The starting design is a 71-residue minibinder, an extended loop followed by three helices, directed at signal peptidase I from Candidatus Roizmanbacteria. Every structure and outcome described here is a model prediction, not an experimental result.

Target sequence: MLGFISAFIIASSSMRPSLFKGDVVFTCPTRYVKSGDIITFKRQDTIVTHRALETARTIITKGDANGTPDQVHISKQDVIGKVCFVLPFGRMFHIFFTSA

Starting design: DPPGLVARPLPPAPERAARRIARVVMALRRLGVSEDEIRDAMVAAYRAGGDFLANTRRYLEELYRRYLAQQ

In silico complex, binder last:
């Protein structure tokens, strides 16, 4: 099941509280991105993990912690996959250090 | 942070370790092990010090074996 799934470490806080820096996400291939999916996609020379808000000819994305949607829309070709599994290593550190 | 969430591909060795951990977590969930118990095992692995990924795998595999023994 996980043999072809790509794994990424989250390097920013823009998806809090859904994803924390240091979380590891696994992405599954998807033919169709649905509104509400968390997706990992290419944007220029970076890899981004944000929530899909609208999915038509282009995909409008937003970080859950951001006040506004991403200004640059992406196409289906930019999508690496849908986040289908999360190891909460970053969230675990957040709880551990902030509760102490 | 920039408007996008920056993510990085895992290097091969950490990726293999993370995949093994993910498989054990999925197996634990299929046995009905609670998210709290899974989290507590990972916290214990962190507190043990040393190789976090190896310790996480080991602690979760031990939890899995304990639950199998109760089947």
């Amino acid at each position: 099941m996980l043999g072809f799934i790509s794994a990424f470490i989250i390097a920013s806080s823009s998806m809090r509280p859904s994803l924390f820096k240091g979380d590891v996400v696994f992405t599954c291939p998807t033919r169709y991105v649905k509104s509400g999916d968390i997706i990992t996609f290419k944007r220029q020379d970076t890899i981004v993990t944000h929530r899909a808000l609208e999915t038509a000819r282009t995909i409008i994305t937003k970080g859950d912690a951001n006040g506004t949607p991403d200004q640059v829309h992406i196409s289906k070709q930019d999508v690496i996959g849908k986040v289908c599994f999360v190891l909460p290593f970053g969230r675990m550190f957040h709880i551990f250090f902030t509760s102490a | 942070d920039p408007p996008g969430l920056v993510a990085r591909p895992l290097p091969p060795a950490p990726e293999r370790a993370a995949r093994r951990i993910a498989r054990v977590v999925m197996a634990l969930r299929r046995l009905g092990v609670s998210e709290d118990e899974i989290r507590d095992a990972m916290v214990a692995a962190y507190r043990a010090g040393g190789d976090f990924l190896a310790n996480t795998r080991r602690y979760l595999e031990e939890l899995y074996r304990r639950y199998l023994a109760q089947q």

The binder's loop lies along a target strand, forming backbone hydrogen bonds with target Ala7, Ile9, Ala11 and Ile47. Helix 1 covers target Phe26, Phe85 and Leu87, while helices 2 and 3 meet the hydrophobic stretch from target Pro88 to Phe96. Each candidate is built on the running best and compared with it. Substitutions are always in the binder.

The first candidate combines Val6Glu, Pro9Arg and Arg23Glu. Val6 forms a backbone hydrogen bond with target Ala11, Pro9 rests on target Phe8 and Ile47, and Arg23 has no lasting contact. When these substitutions are modeled, the complex is stabilized, and all three are carried forward. Glu6 keeps the backbone bond, hydrogen-bonds to target Ser12 and touches target Val48. Arg9 stays on target Phe8 and bonds to target Ser6, while Glu23 makes no steady contact. Reaching the serines beside the strand may help, but the credit cannot be divided.

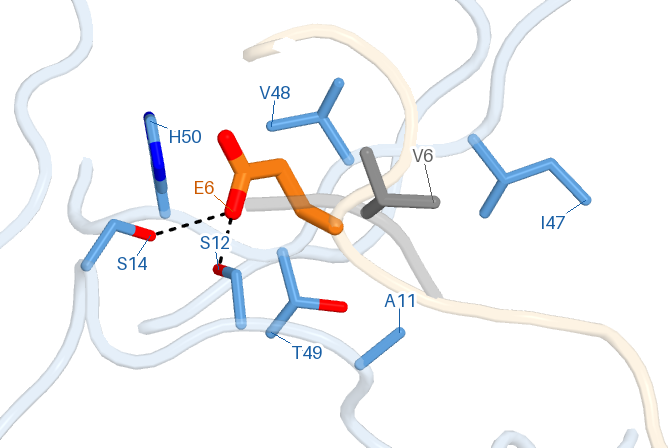
Val6Glu near target Ala11, Ser12 and Val48, with the old side chain in gray, the new one in orange and target residues in blue. Throughout, dashed lines are the polar contacts of just the one model drawn; only those that persist from model to model count as bonds in the text.

Met42Arg replaces a helix 2 residue that lies against target Pro88 and Phe89. Predicted binding worsens. The arginine keeps target Pro88 but trades Phe89 for Met92, probably bringing a charge into a greasy patch that suits methionine better.

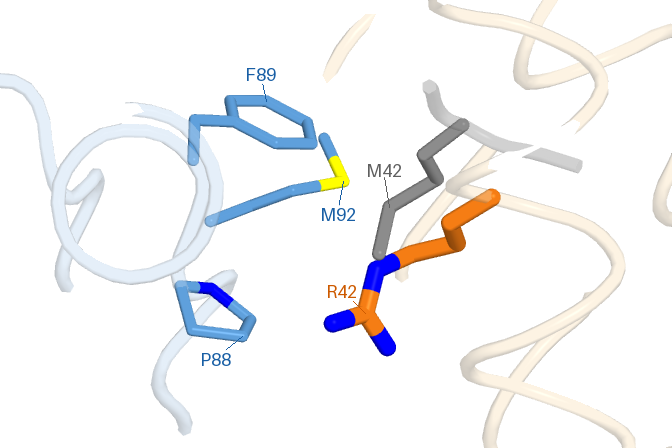
Met42Arg beside target Pro88, Phe89 and Met92.

Leu10Arg and Glu15Ser come together. Leu10, in the loop, touches target Ala7, Ile9 and Val24, and both it and Glu15 hydrogen-bond to the backbone of target Ala7. This variant is predicted to engage the target far less strongly than the running best. It cannot be placed reliably, so its contacts are unknown. A charge at the leucine's hydrophobic site and loss of the glutamate's bond are both plausible causes.

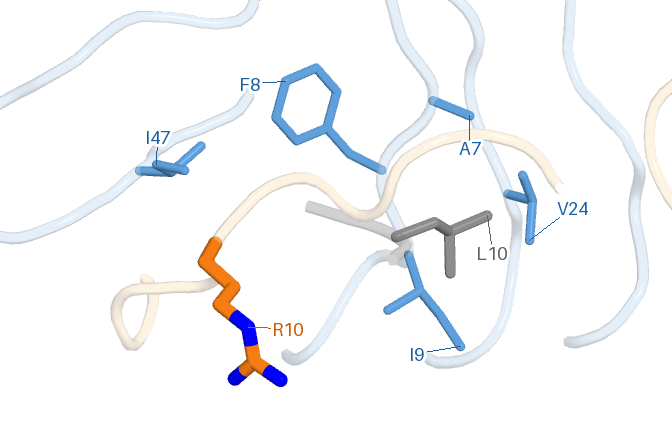
Leu10Arg, overlaid on the earlier design's pose, near target Ala7, Ile9 and Val24.

Ile21Tyr alters a helix 1 residue seated on target Leu87 and Phe89. It makes predicted binding much weaker. Tyrosine reaches the same partners, but binder Val43 loses target Met92, suggesting that the larger ring disturbs the seating of the helices.

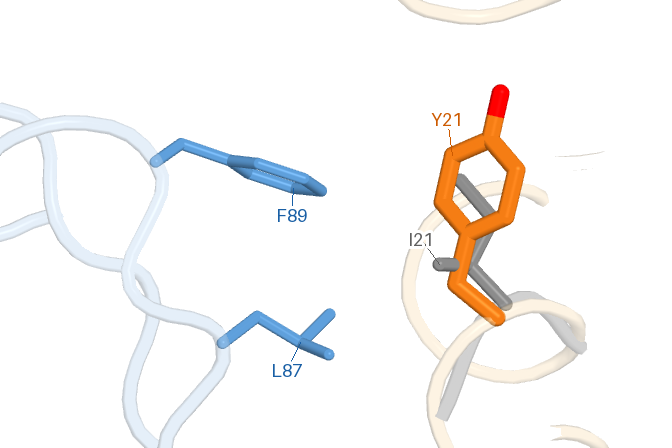
Ile21Tyr against target Leu87 and Phe89.

Ala18Val and Arg29Tyr both fall in helix 1, where Ala18 grazes target Val24, Phe26 and Leu87, and Arg29 grazes target Phe85. When the pair is modeled, the complex is greatly destabilized. Val18 presses on target Val24 and Phe26 and Tyr29 on target Phe85, yet binder Leu10 loses its backbone bond and packing with target Ala7. Added bulk under the helix may pry the loop away.

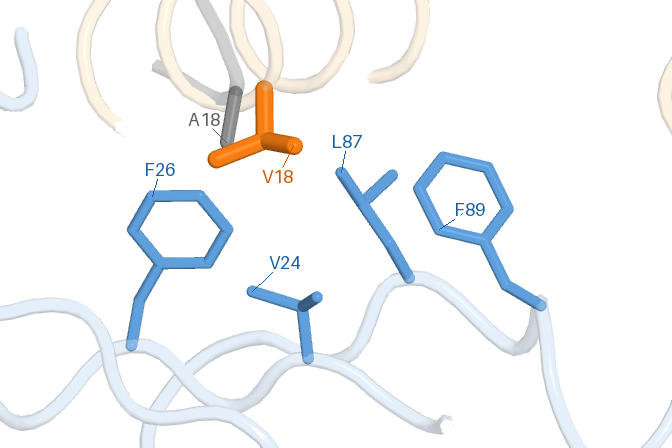
Ala18Val among target Val24, Phe26, Leu87 and Phe89.

Arg39Ile and Met42Asp change helix 2, where Arg39 brushes target Met92 and Met42 covers target Pro88 and Phe89. Predicted binding worsens sharply. Both new residues merely skim target Met92. A short, charged aspartate probably cannot replace methionine's hydrophobic packing, although Ile39 may contribute to the loss.

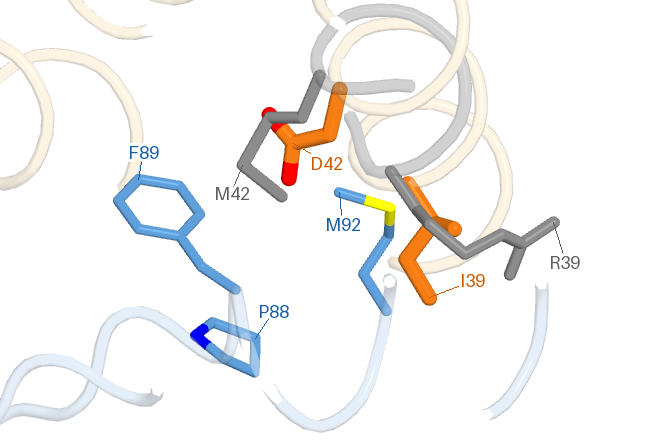
Met42Asp and Arg39Ile near target Pro88, Phe89 and Met92.

Leu10Lys changes only the leucine that meets target Ala7, Ile9 and Val24. The variant is expected to engage the target far less strongly than the running best, and no dependable binding arrangement emerges. This isolates position 10 and suggests that its nonpolar site cannot accommodate a positive charge, which would also account for the Leu10Arg candidate.

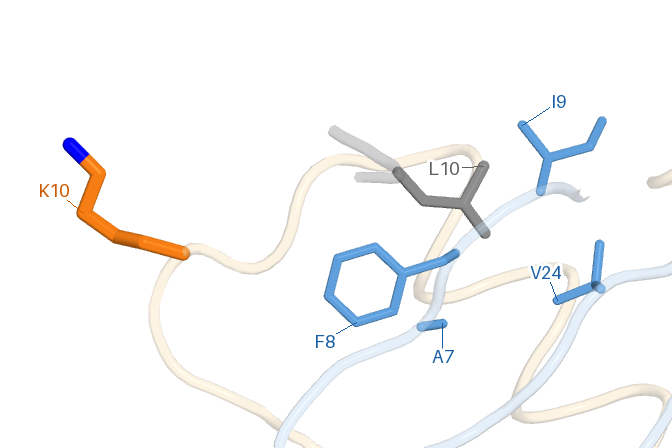
Leu10Lys, overlaid on the earlier design's pose, near target Ala7, Phe8, Ile9 and Val24.

Gly4Phe, Glu6Ile and Leu10Val all lie in the loop. Gly4 grazes target Thr46, Glu6 meets target Ala11, Ser12 and Val48, and Leu10 reaches target Ala7, Ile9 and Val24. Together they make predicted binding weaker. Phe4 finds no steady partner, Ile6 retains only the backbone bond, and the shorter Val10 gains target Phe8 but loses Val24. The lost serine bond or the shallower packing could be responsible.

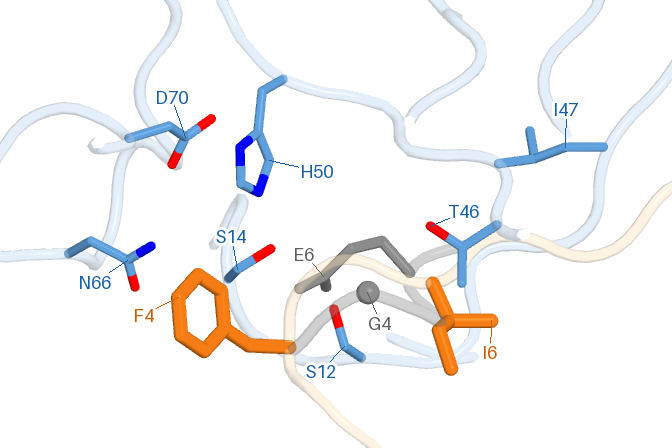
Glu6Ile and Gly4Phe near target Ser12, Thr46, Ile47 and His50.

Tyr46His changes a helix 2 residue resting on target Phe93. When it is modeled, the complex is essentially unaffected, and the running best keeps tyrosine. Histidine holds target Phe93 and adds Phe97, so either ring seems adequate here.

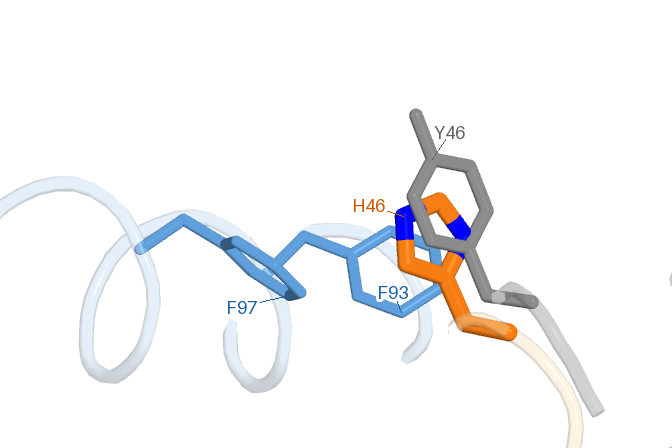
Tyr46His beside target Phe93 and Phe97.

Arg19Leu is paired with Met42Arg. Arg19 lightly touches target Ile5, Ser6 and Phe26, while Met42 lies on target Pro88 and Phe89. Predicted binding worsens. Leu19 settles on target Phe26, Arg42 keeps methionine's partners, and binder Glu15 loses its packing with target Ala7. Met42Arg is unfavorable alone, so its charge may be explanation enough, and Leu19 does not rescue it.

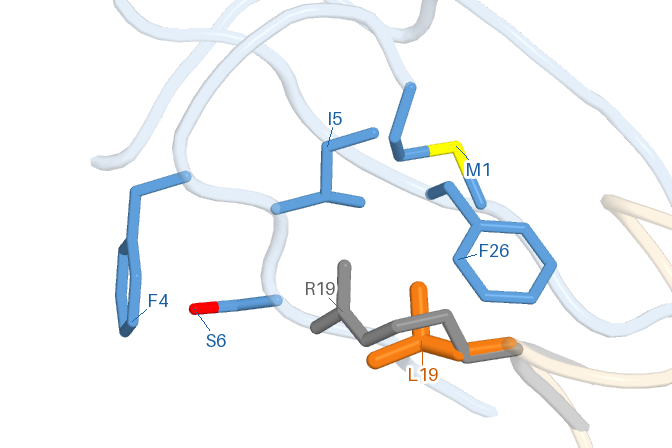
Arg19Leu near target Phe4, Ile5, Ser6 and Phe26.

The next candidate carries Glu6Ala, Ala7His and Val43Leu. Glu6 bonds to target Ala11 and Ser12, binder Ala7 pairs with target Ile47, and Val43 touches target Met92 and Phe96. It is predicted to engage the target far less strongly than the running best. His7 spreads across target Ile10, Ala11 and Ile47 through Thr49, adding hydrogen bonds, but Ala6 loses the glutamate's bonds. Leu43 keeps valine's partners. Despite its extra contacts, histidine may crowd the strand pairing.

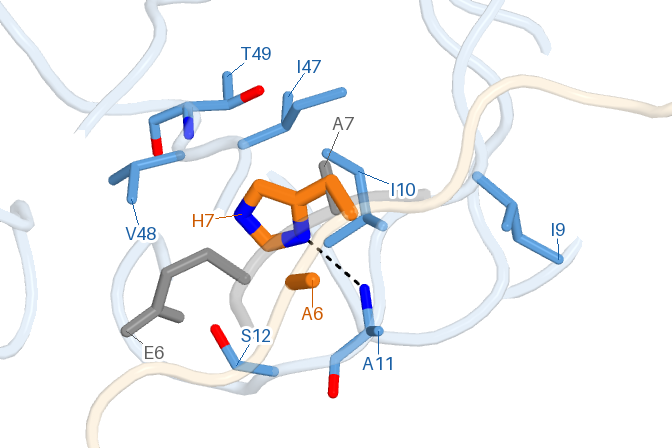
Ala7His and Glu6Ala near target Ile10, Ala11, Ile47 and Thr49.

Ile21Phe, Val43Met and Tyr46Phe replace residues touching, respectively, target Leu87 and Phe89, target Met92 and Phe96, and target Phe93. They make predicted binding much weaker. Phe21 keeps its partners, Met43 loses target Phe96 while Phe46 gains it, and binder Glu6 loses target Ser12 and Val48. The result echoes Ile21Tyr and is consistent with a ring being too large at position 21, though it does not isolate that cause.

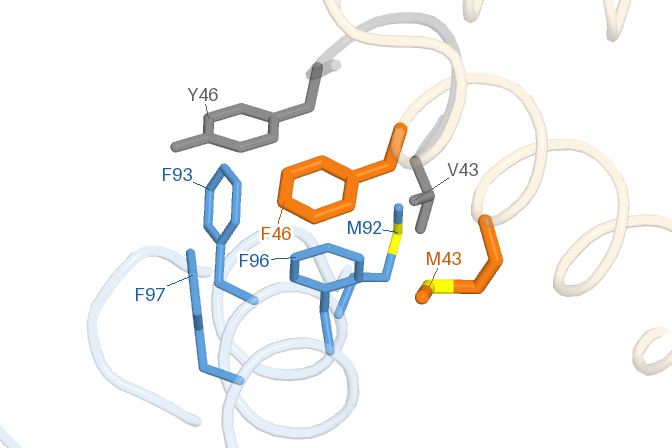
Tyr46Phe and Val43Met near target Met92, Phe93, Phe96 and Phe97.

Val43Glu puts an acid in place of the valine on target Met92 and Phe96. When it is modeled, the complex is stabilized, and this becomes the running best. Glu43 lies against target Phe93, which binder Met42 and Phe52 now also reach, while binder Arg39 meets target Met92. Met42 gives up target Pro88, and Phe52 gives up target Met92. No new hydrogen bond or salt bridge explains the gain, which may come from this repacking around the phenylalanine.

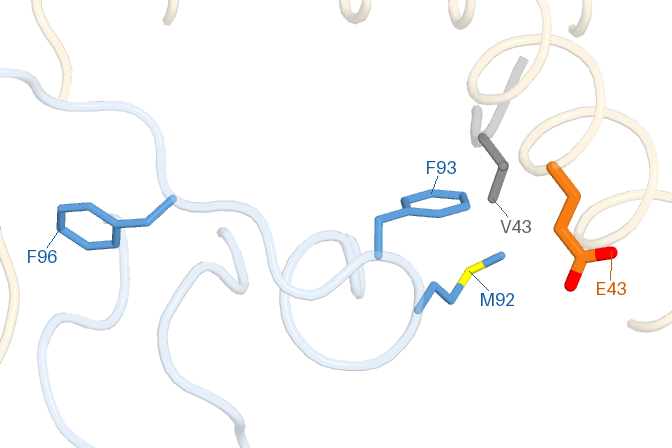
Val43Glu beside target Met92, Phe93 and Phe96.

Glu23Ala, Arg29Tyr and Met42Trp follow. Glu23 now touches target Met1, Arg29 skims target Phe85, and Met42 contacts target Phe89, Met92 and Phe93. Predicted binding worsens greatly. Ala23 has no steady partner, and Tyr29 still only skims. Trp42 spans target Pro88, Phe89, Met92 and Phe96, but positions 42, 43 and 52 all lose target Phe93. The bulky indole may undo that cluster, though the other substitutions could share the blame.

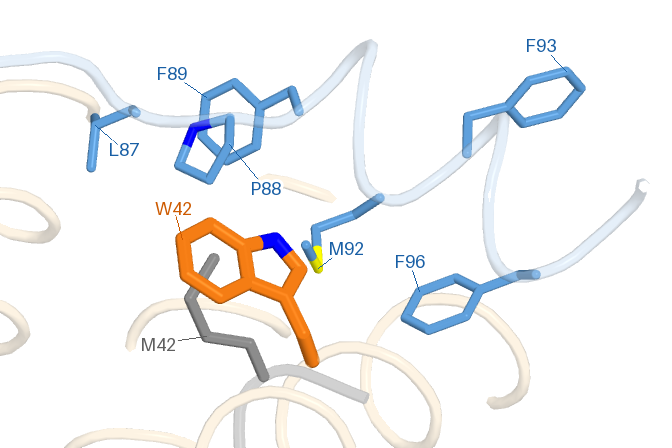
Met42Trp among target Pro88, Phe89, Met92, Phe93 and Phe96.

Arg9Gln, Glu15Asp and Leu53Ser affect separate regions. Arg9 lies on target Phe8 and Ile47, Glu15 touches target Ser6 and bonds to the backbone of target Ala7, and Leu53 meets target Phe89 and Phe97. This variant is predicted to engage the target far less strongly than the running best. With no trustworthy placement, contacts cannot explain the result. Each side chain is shortened, and serine also removes a hydrophobic surface from helix 3.

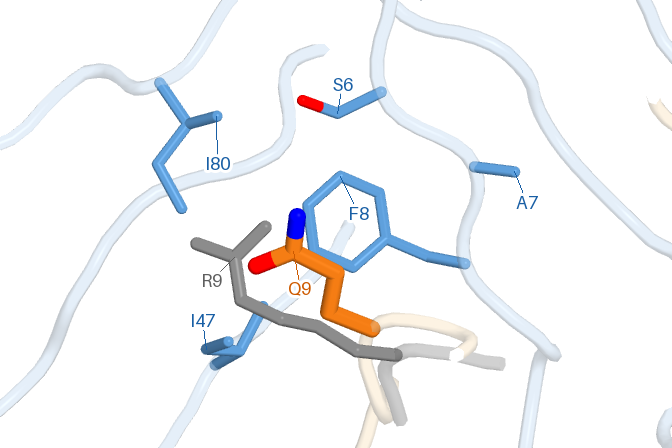
Arg9Gln near target Ser6, Phe8 and Ile47.

Leu5Phe is combined with Tyr46His. Leu5 only brushes target Ala11, and Tyr46 rests on target Phe93. The pair makes predicted binding about the same and is not kept. Phe5 grazes target Ala11, Ser12 and Thr46, while His46 holds target Phe93. Position 5 seems too loosely engaged for a larger ring to matter.

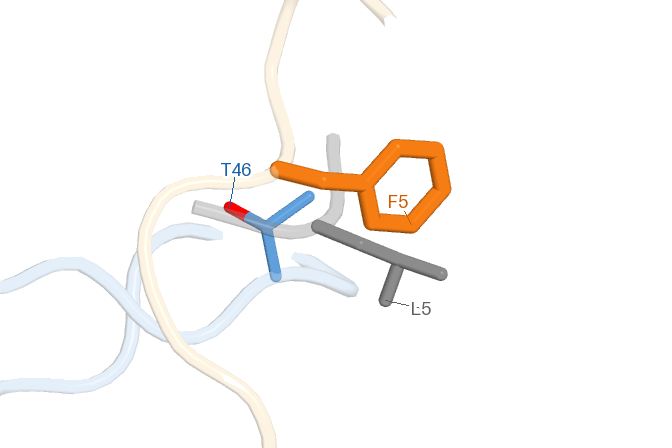
Leu5Phe near target Thr46.

Pro11Glu and Pro14Ala remove prolines where the loop enters helix 1. Pro11 grazes target Ser99, and Pro14 has no lasting contact. When they are modeled, the complex is stabilized, and both are carried forward. Glu11 forms a backbone hydrogen bond with target Thr98 and lies against Thr98 and Ser99, while Ala14 meets target Ser99 and Ala100. Proline lacks a backbone NH, so replacing it may let this segment pair with the target's tail, though neither substitution is tested alone.

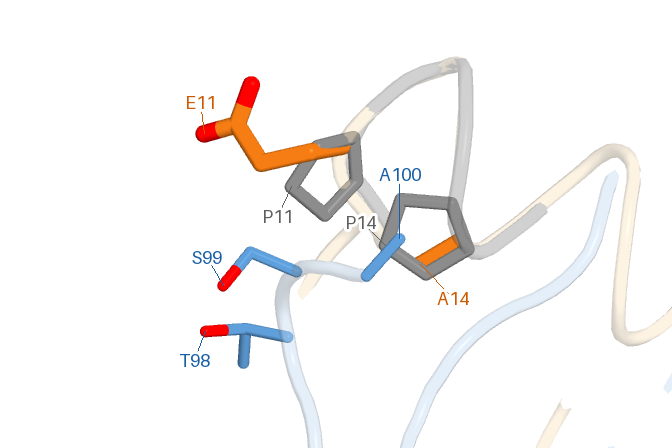
Pro11Glu and Pro14Ala beside target Thr98, Ser99 and Ala100.

Glu23Phe changes a helix 1 residue that now touches target Leu2. Predicted binding holds, and glutamate stays. Phenylalanine meets the same leucine, and binder Arg19 gains a bond to the backbone of target Ile5. This edge position appears to accept either charge or hydrophobic bulk.

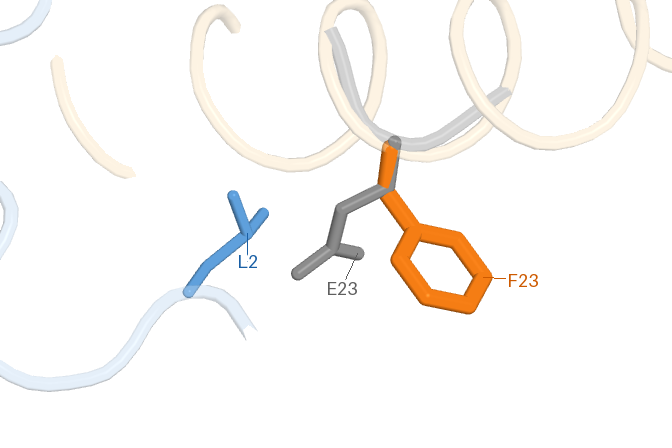
Glu23Phe beside target Leu2.

The best design overall carries Val6Glu, Pro9Arg, Pro11Glu, Pro14Ala, Arg23Glu and Val43Glu. It is predicted to bind far better than the starting design, with a confidently modeled interface.

Final design: DPPGLEARRLEPAAERAARRIAEVVMALRRLGVSEDEIRDAMEAAYRAGGDFLANTRRYLEELYRRYLAQQ

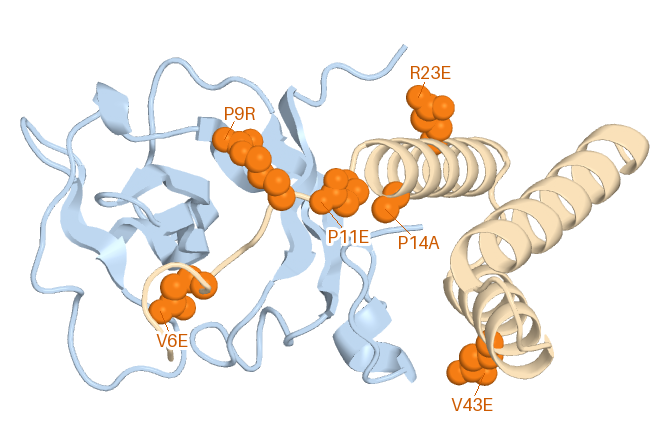
The whole final complex, with the target in pale blue, the binder in pale orange and side chains that differ from the start as orange spheres.

Against this target, the predictions favor a loop that pairs through its backbone at positions 6 to 8 with target Ala11, Ile47 and Ile9, and at position 11 with target Thr98. The favored loop has Glu6, a small Ala7 and Arg9, with non-proline residues at 11 and 14, although these preferences come from combined substitutions. Position 10 is best served by leucine reaching target Ile9 and Val24.

On the helices, the predictions favor moderately sized hydrophobic residues: Ile21 on target Leu87 and Phe89, and Met42 on target Phe89, Met92 and Phe93. Ala22, Val25 and Met26 cover target Phe85, and Phe52 and Leu53 cover target Phe89. Glutamate is preferred to valine at 43, while positions 5, 23 and 46 tolerate the alternatives tried on the running best in otherwise neutral candidates. The changes to avoid are charge at 10 or 42, an aromatic ring at 21 and, less certainly, added bulk at 7, 18, 29 or 42, where touching more of the target does not bring stronger predicted binding.